# Shaping a nanobody against a glutaredoxin family protein

The target, a glutaredoxin family protein from Actinomycetes: MGNVSATQKTPVVTLMTRAGCPSCATAQTALEAILADYGLTLQVHDVDQLAGDGDPQPRAEYGDRVPVILLDGAEHGYWEVDEDRLRADLHARR

The starting nanobody: QVQLVESGGGLVQAGGSLRLSCAASGFTFSTYDPHWYRQAPGKEREWVAAIKSSNGSTHYADSVKGRFTISRDNAKNTVYLQMNSLKPEDTAVYYCNVVRYGILSPAEDYWGQGTQVTVSS

The two are predicted to dock like this:
Amino acid sequence: MGNVSATQKTPVVTLMTRAGCPSCATAQTALEAILADYGLTLQVHDVDQLAGDGDPQPRAEYGDRVPVILLDGAEHGYWEVDEDRLRADLHARR
Amino acid sequence: QVQLVESGGGLVQAGGSLRLSCAASGFTFSTYDPHWYRQAPGKEREWVAAIKSSNGSTHYADSVKGRFTISRDNAKNTVYLQMNSLKPEDTAVYYCNVVRYGILSPAEDYWGQGTQVTVSS
Repeated sequence: MGNVSATQKTPVVTLMTRAGCPSCATAQTALEAILADYGLTLQVHDVDQLAGDGDPQPRAEYGDRVPVILLDGAEHGYWEVDEDRLRADLHARR
Repeated sequence: QVQLVESGGGLVQAGGSLRLSCAASGFTFSTYDPHWYRQAPGKEREWVAAIKSSNGSTHYADSVKGRFTISRDNAKNTVYLQMNSLKPEDTAVYYCNVVRYGILSPAEDYWGQGTQVTVSS
């Protein structure tokens, strides 16, 4: 068990979102479809709910420019899903 | 070798207008998404506006929607921020930023040095 793929953990894709955001809903649908091909579940975080739960930092960072997509905690893109690039990155992590 | 240079800042009365420019050199400007940020003294940096290079769409912070317009001219390697109906709350140093996301890499980004906008009441 020494190859890079064997030591990597399951990638985590996160969508930062807020209510009343049609582009967020579009991005969520696209991400769920892509992630289904990899057996992955999209993590969805509402920035206003997080702030109300005592974690305001995501709202400060992302709230005015949602939807924001993270891969393993690093910003991967925003607004529209770049499907080809996301699939390439997920494939490389398998 | 890589430069982003903002210009067009200054002092303006509330209700007035300014147009900021950010001239780029030393890289392939057209493949990056330009952003404007601003920072008032003692406050955190605030995102203002951006253009998505893949489809040309524009997006704005709620605080500036309807008043500011971001645009770009790839022939001049320049991004603009047209700022109308200015308020004292818009007083800040405005920064140009460009970003591009690569496969398996952290985002590539560059920042300008900033230009001061002061809106008097």

The site centers on a target strand running from Glu75 to Tyr78 and the loop residues Trp79 and Glu80. Asp64 and Arg65 lie on another loop, and a helix presents Arg85, Ala88, Asp89 and Ala92. Initially, the nanobody's CDR1 meets Tyr78, CDR2 covers Trp79, and CDR3 spans the strand and helix.

Residues are numbered sequentially along each chain, without an antibody numbering scheme. Every structure and outcome here is predicted by computation, and none is measured. Each step makes substitutions in the nanobody and is compared with the running best.

## Step 1. What does Asn55Ser do in CDR2?

Result: The design ranks about the same, and Asn55 stays. Both small polar side chains only graze the target's Glu80, so the exchange probably has little to disturb.

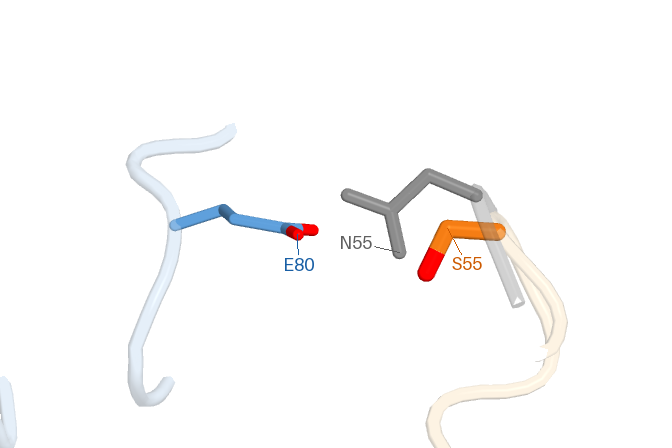
Asn55Ser beside Glu80, with the old side chain in gray, the new one in orange and target residues in blue. Dashes in these pictures mark polar contacts in a single prediction; the discussion ignores those that don't recur across predictions.

## Step 2. How does Lys52Asn fare in CDR2?

Result: It ranks lower and is dropped. Lysine lies against the target's Tyr78 and Trp79, while the variant cannot be placed reliably. Asparagine may be too short to cover those rings, and it also lacks the positive charge.

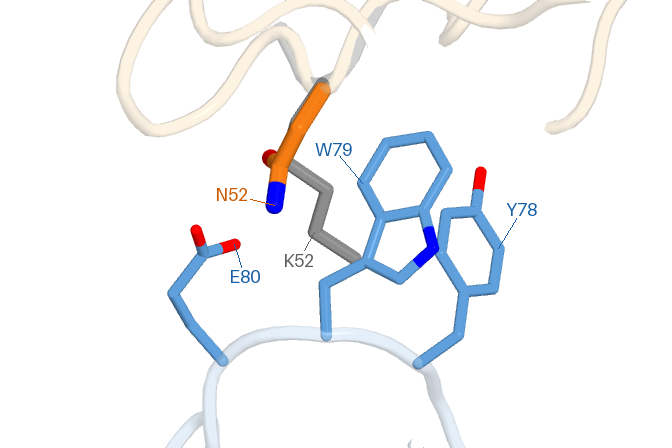
Lys52Asn laid onto the earlier design's pose, with the target's Tyr78, Trp79 and Glu80.

## Step 3. What follows from Asp109Arg in CDR3?

Result: The variant ranks higher and becomes the running best. Aspartate has no consistent partner, whereas the long, positive arginine forms a salt bridge with the target's Glu75. That pairing apparently outweighs its closeness to the target's similarly charged Arg65.

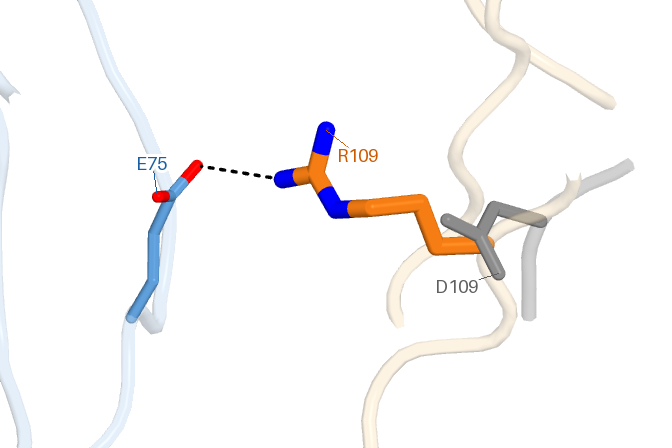
Asp109Arg with the target's Glu75.

## Step 4. What happens with Gly102Leu in CDR3?

Result: This design ranks higher, so leucine is carried forward. Like glycine, it only brushes the target's Arg85 and Asp89. Elsewhere, the binder's Lys52 gains a hydrogen bond to the target's Tyr78 backbone, and its Leu104 stops resting against Asp89. The benefit may be indirect, perhaps from restraining a flexible loop.

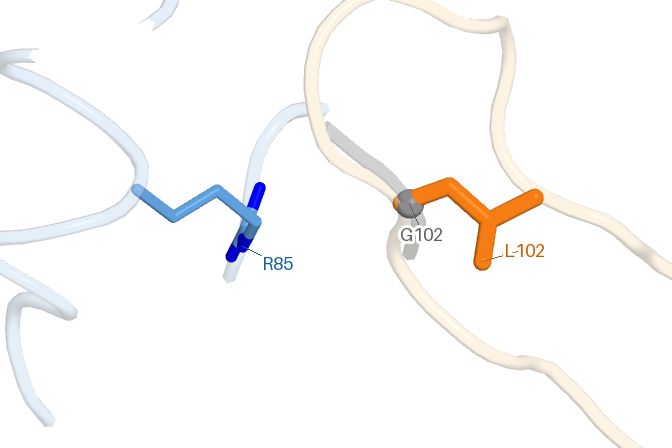
Gly102Leu near the target's Arg85.

## Step 5. How do Ala50Phe and Tyr101Phe fare together?

Result: The pair ranks far lower and is discarded. In CDR2, Phe50 extends alanine's contact with the target's Trp79 to Tyr78, but the binder's Lys52 loses its packing on Trp79. In CDR3, Phe101 still covers the target's strand and Arg85, yet lacks the hydroxyl that bonds to Glu75. Crowding, the lost bond or both could be responsible.

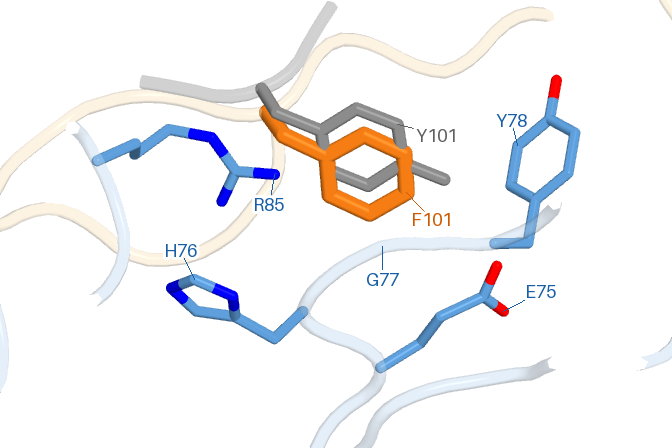
Tyr101Phe with the target's Glu75, His76, Gly77, Tyr78 and Arg85.

## Step 6. What is the effect of Ala50Lys?

Result: The design ranks far lower, and alanine stays. Its methyl group sits against the target's Trp79, while lysine yields no dependable binding arrangement. This spot probably has too little room for a long, charged side chain.

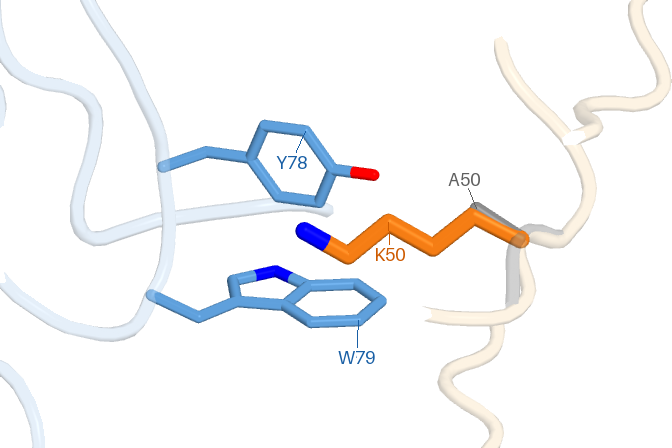
Ala50Lys laid onto the earlier design's pose, with the target's Tyr78 and Trp79.

## Step 7. Where does Lys52Ile place the design?

Result: It ranks far lower, so lysine is retained. Isoleucine still contacts the target's Tyr78 and Trp79 but cannot donate the hydrogen bond to the Tyr78 backbone. New contacts from the binder's Glu44 and Leu102 to the target's Ala60 and Arg85, respectively, do not compensate. Taken with the asparagine variant, this suggests that lysine's reach and charged tip both count.

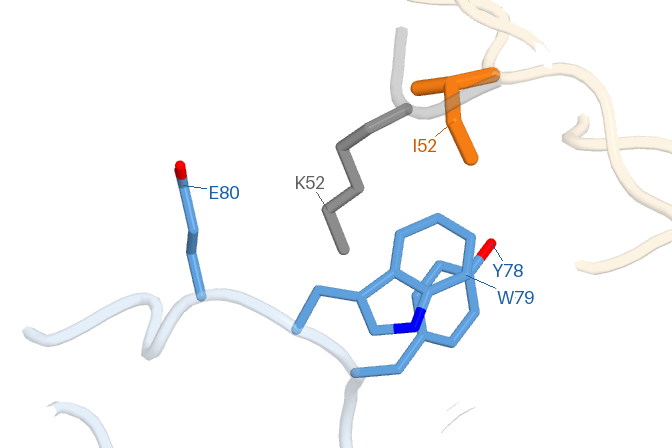
Lys52Ile with the target's Tyr78, Trp79 and Glu80.

## Step 8. What does His59Tyr change in CDR2?

Result: The substitution ranks lower and is not kept. Either ring rests on the target's Trp79, but with tyrosine the binder's Lys52 loses its bond to the Tyr78 backbone. The larger ring may unsettle this cluster, even though the binder's Asp62 no longer sits close to the target's like-charged Asp64.

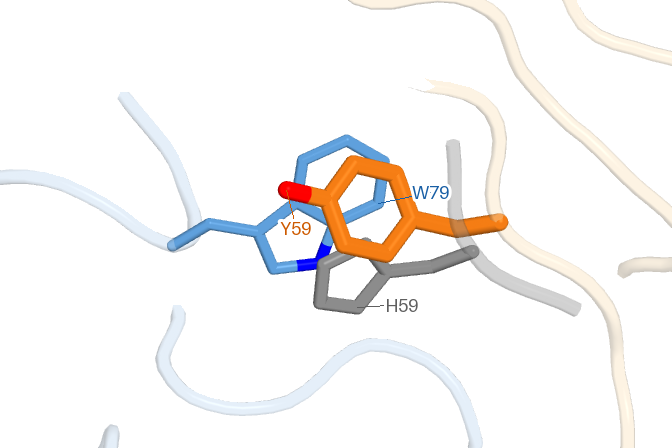
His59Tyr with the target's Trp79.

## Step 9. How does Leu102Ser compare?

Result: Serine ranks lower, leaving leucine in place. The faint contact with the target's Arg85 remains and the one with Asp89 disappears. As in the glycine design, the binder's Lys52 lacks its bond to the target's Tyr78 backbone, hinting that bulk at 102 helps seat the whole nanobody.

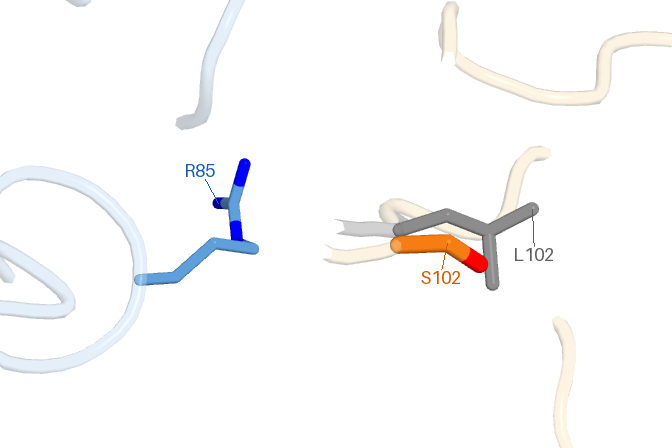
Leu102Ser near the target's Arg85.

## Step 10. What comes of combining His59Trp and Tyr101Ser?

Result: Together they rank far lower, and neither is adopted. Histidine contacts the target's Trp79 and tyrosine covers its strand, but the variant's position on the target is uncertain. One substitution adds bulk and the other removes a broad surface, and this step cannot separate their effects.

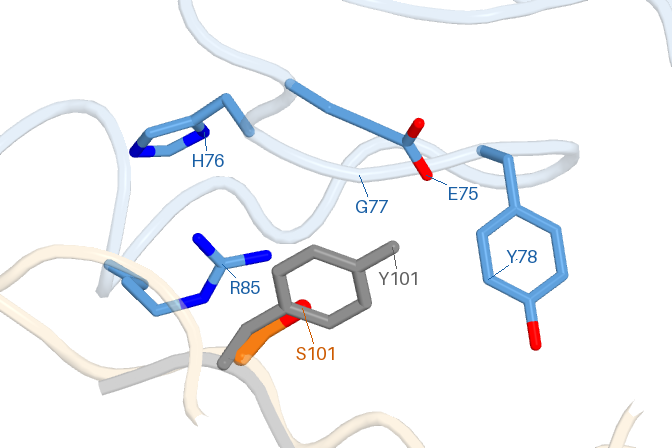
Tyr101Ser laid onto the earlier design's pose, with the target's Glu75 through Tyr78 and Arg85.

## Step 11. What does Leu104His do in CDR3?

Result: The ranking is essentially unchanged, and leucine stays. Histidine preserves the backbone hydrogen bond to the target's Asp89, adds a side-chain bond to it and rests against Ala88. The additions bring no evident gain, possibly because water competes for polar groups here.

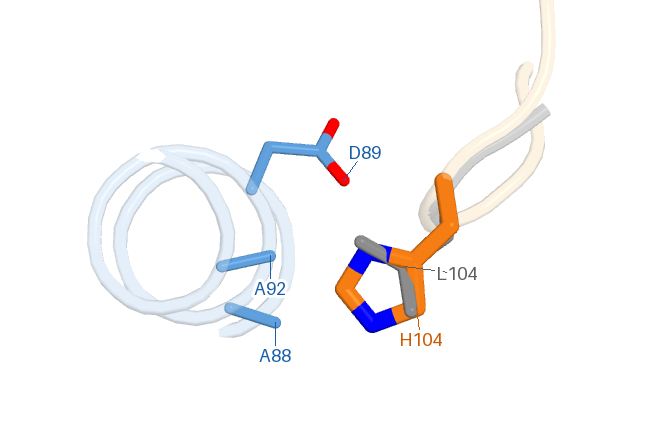
Leu104His with the target's Ala88, Asp89 and Ala92.

## Step 12. What is the outcome of Ser57Asn in CDR2?

Result: Asparagine ranks higher and joins the running best. Serine skims the target's Trp79, and the longer amide also comes just within reach of Glu80. An amide could suit that acidic neighbor, but such light contacts do not establish the cause.

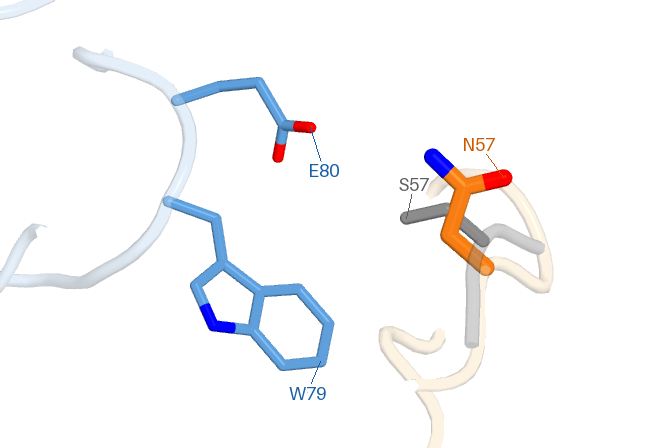
Ser57Asn with the target's Trp79 and Glu80.

## Step 13. How does Tyr101Leu fare?

Result: It ranks about level, so tyrosine remains. Leucine gives up the hydrogen bond to the target's Glu75 and all packing except that on Tyr78, while the binder's Leu102 gains a backbone bond to Arg85. Covering Tyr78 may be the main job of position 101.

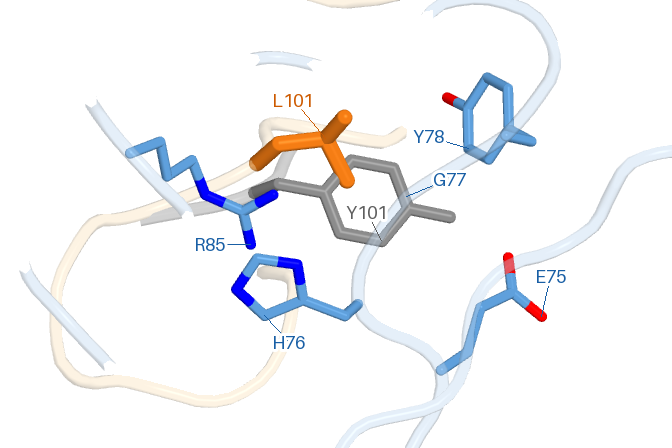
Tyr101Leu with the target's Glu75 through Tyr78 and Arg85.

## Step 14. What does Tyr101Ser do alone?

Result: This variant ranks far lower and is set aside. Serine touches and hydrogen-bonds to the target's Arg85 but abandons the strand, including Tyr78. Since leucine is tolerated, the likely cost is lost nonpolar cover over Tyr78. This substitution could by itself account for step 10.

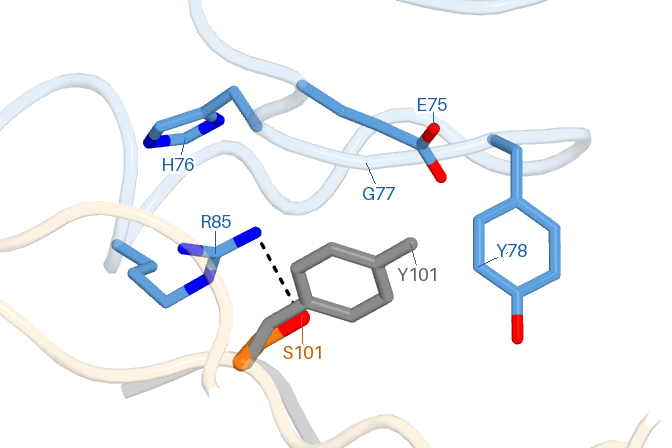
Tyr101Ser with the target's Glu75 through Tyr78 and Arg85.

## Step 15. What happens with Leu104Gln?

Result: The design ranks much as before, and leucine is kept. Packing shifts from the target's Asp89 to Ala92, while the backbone bond to Asp89 survives. Leucine, histidine and glutamine all make that bond, which may explain their similar standing.

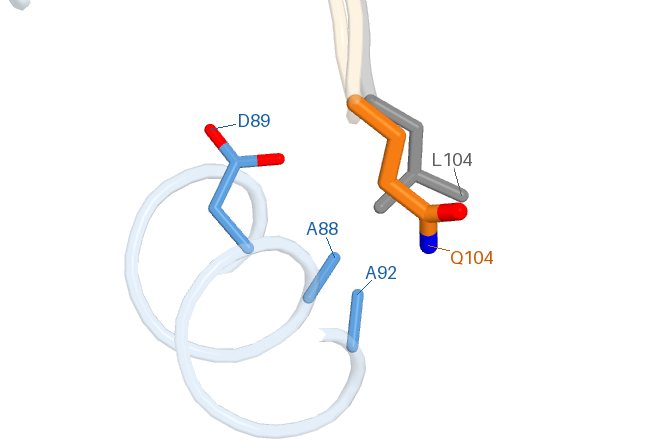
Leu104Gln with the target's Ala88, Asp89 and Ala92.

## Step 16. How do Thr58Ile and Leu102Phe fare together?

Result: The pair ranks higher, and both are carried forward. Like their predecessors, Ile58 in CDR2 only grazes the target's Trp79, and Phe102 its Arg85 and Asp89. The binder's Lys52, however, gains a salt bridge with the target's Glu80. The more hydrophobic side chains may adjust how the loops sit, though neither can be credited alone.

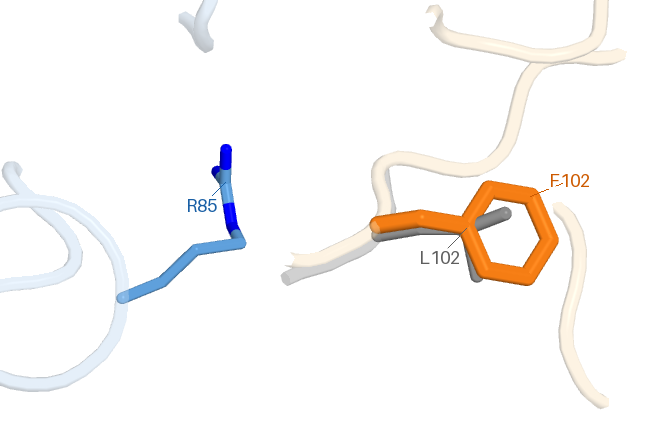
Leu102Phe near the target's Arg85.

## What does this target want from a binder?

The overall best design carries Ser57Asn, Thr58Ile, Gly102Phe and Asp109Arg. It ranks far higher than the start, with a confidently predicted interface.

Its sequence: QVQLVESGGGLVQAGGSLRLSCAASGFTFSTYDPHWYRQAPGKEREWVAAIKSSNGNIHYADSVKGRFTISRDNAKNTVYLQMNSLKPEDTAVYYCNVVRYFILSPAERYWGQGTQVTVSS

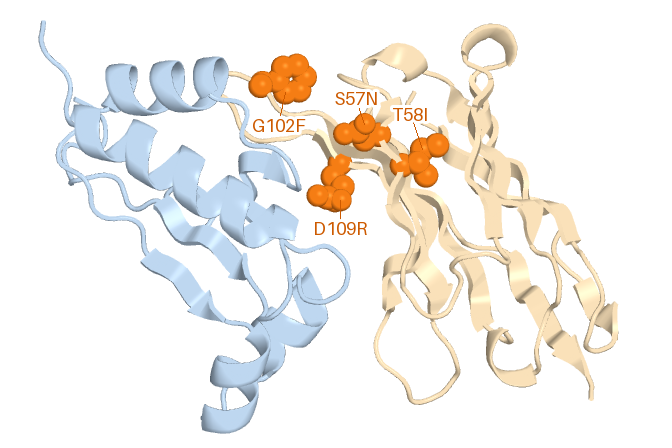
The final complex, with the target in pale blue, the binder in pale orange and side chains that differ from the start as orange spheres.

The predictions favor close cover of the target's Tyr78 and Trp79. The binder's Asp33 and His35 hydrogen-bond to Tyr78, and its framework Trp47 contacts Trp79, although none of these three is varied. Around the same rings, the preferred binder residues are a small alanine at 50, histidine at 59 and a large side chain at 101, either tyrosine or leucine.

The target's glutamates appear to want positive or hydrogen-donating partners. Glu75 pairs with the binder's Arg109. Glu80 pairs with Lys52, which also bonds to the Tyr78 backbone, and in the final model it accepts hydrogen bonds from the binder's Asn55 and Asn57.

Near the target's helix, the predictions favor a bulky hydrophobic residue at binder position 102, despite its faint direct contact. Position 104 bonds through its backbone and tolerates different side chains, and position 55 tolerates serine at the stage tested.

The predictions disfavor replacing the binder's Lys52, enlarging Ala50 or His59, and shrinking 101 or 102 to serine. Extra contacts alone do not promise tighter predicted binding, especially when they come at the expense of those around the target's Tyr78 and Trp79.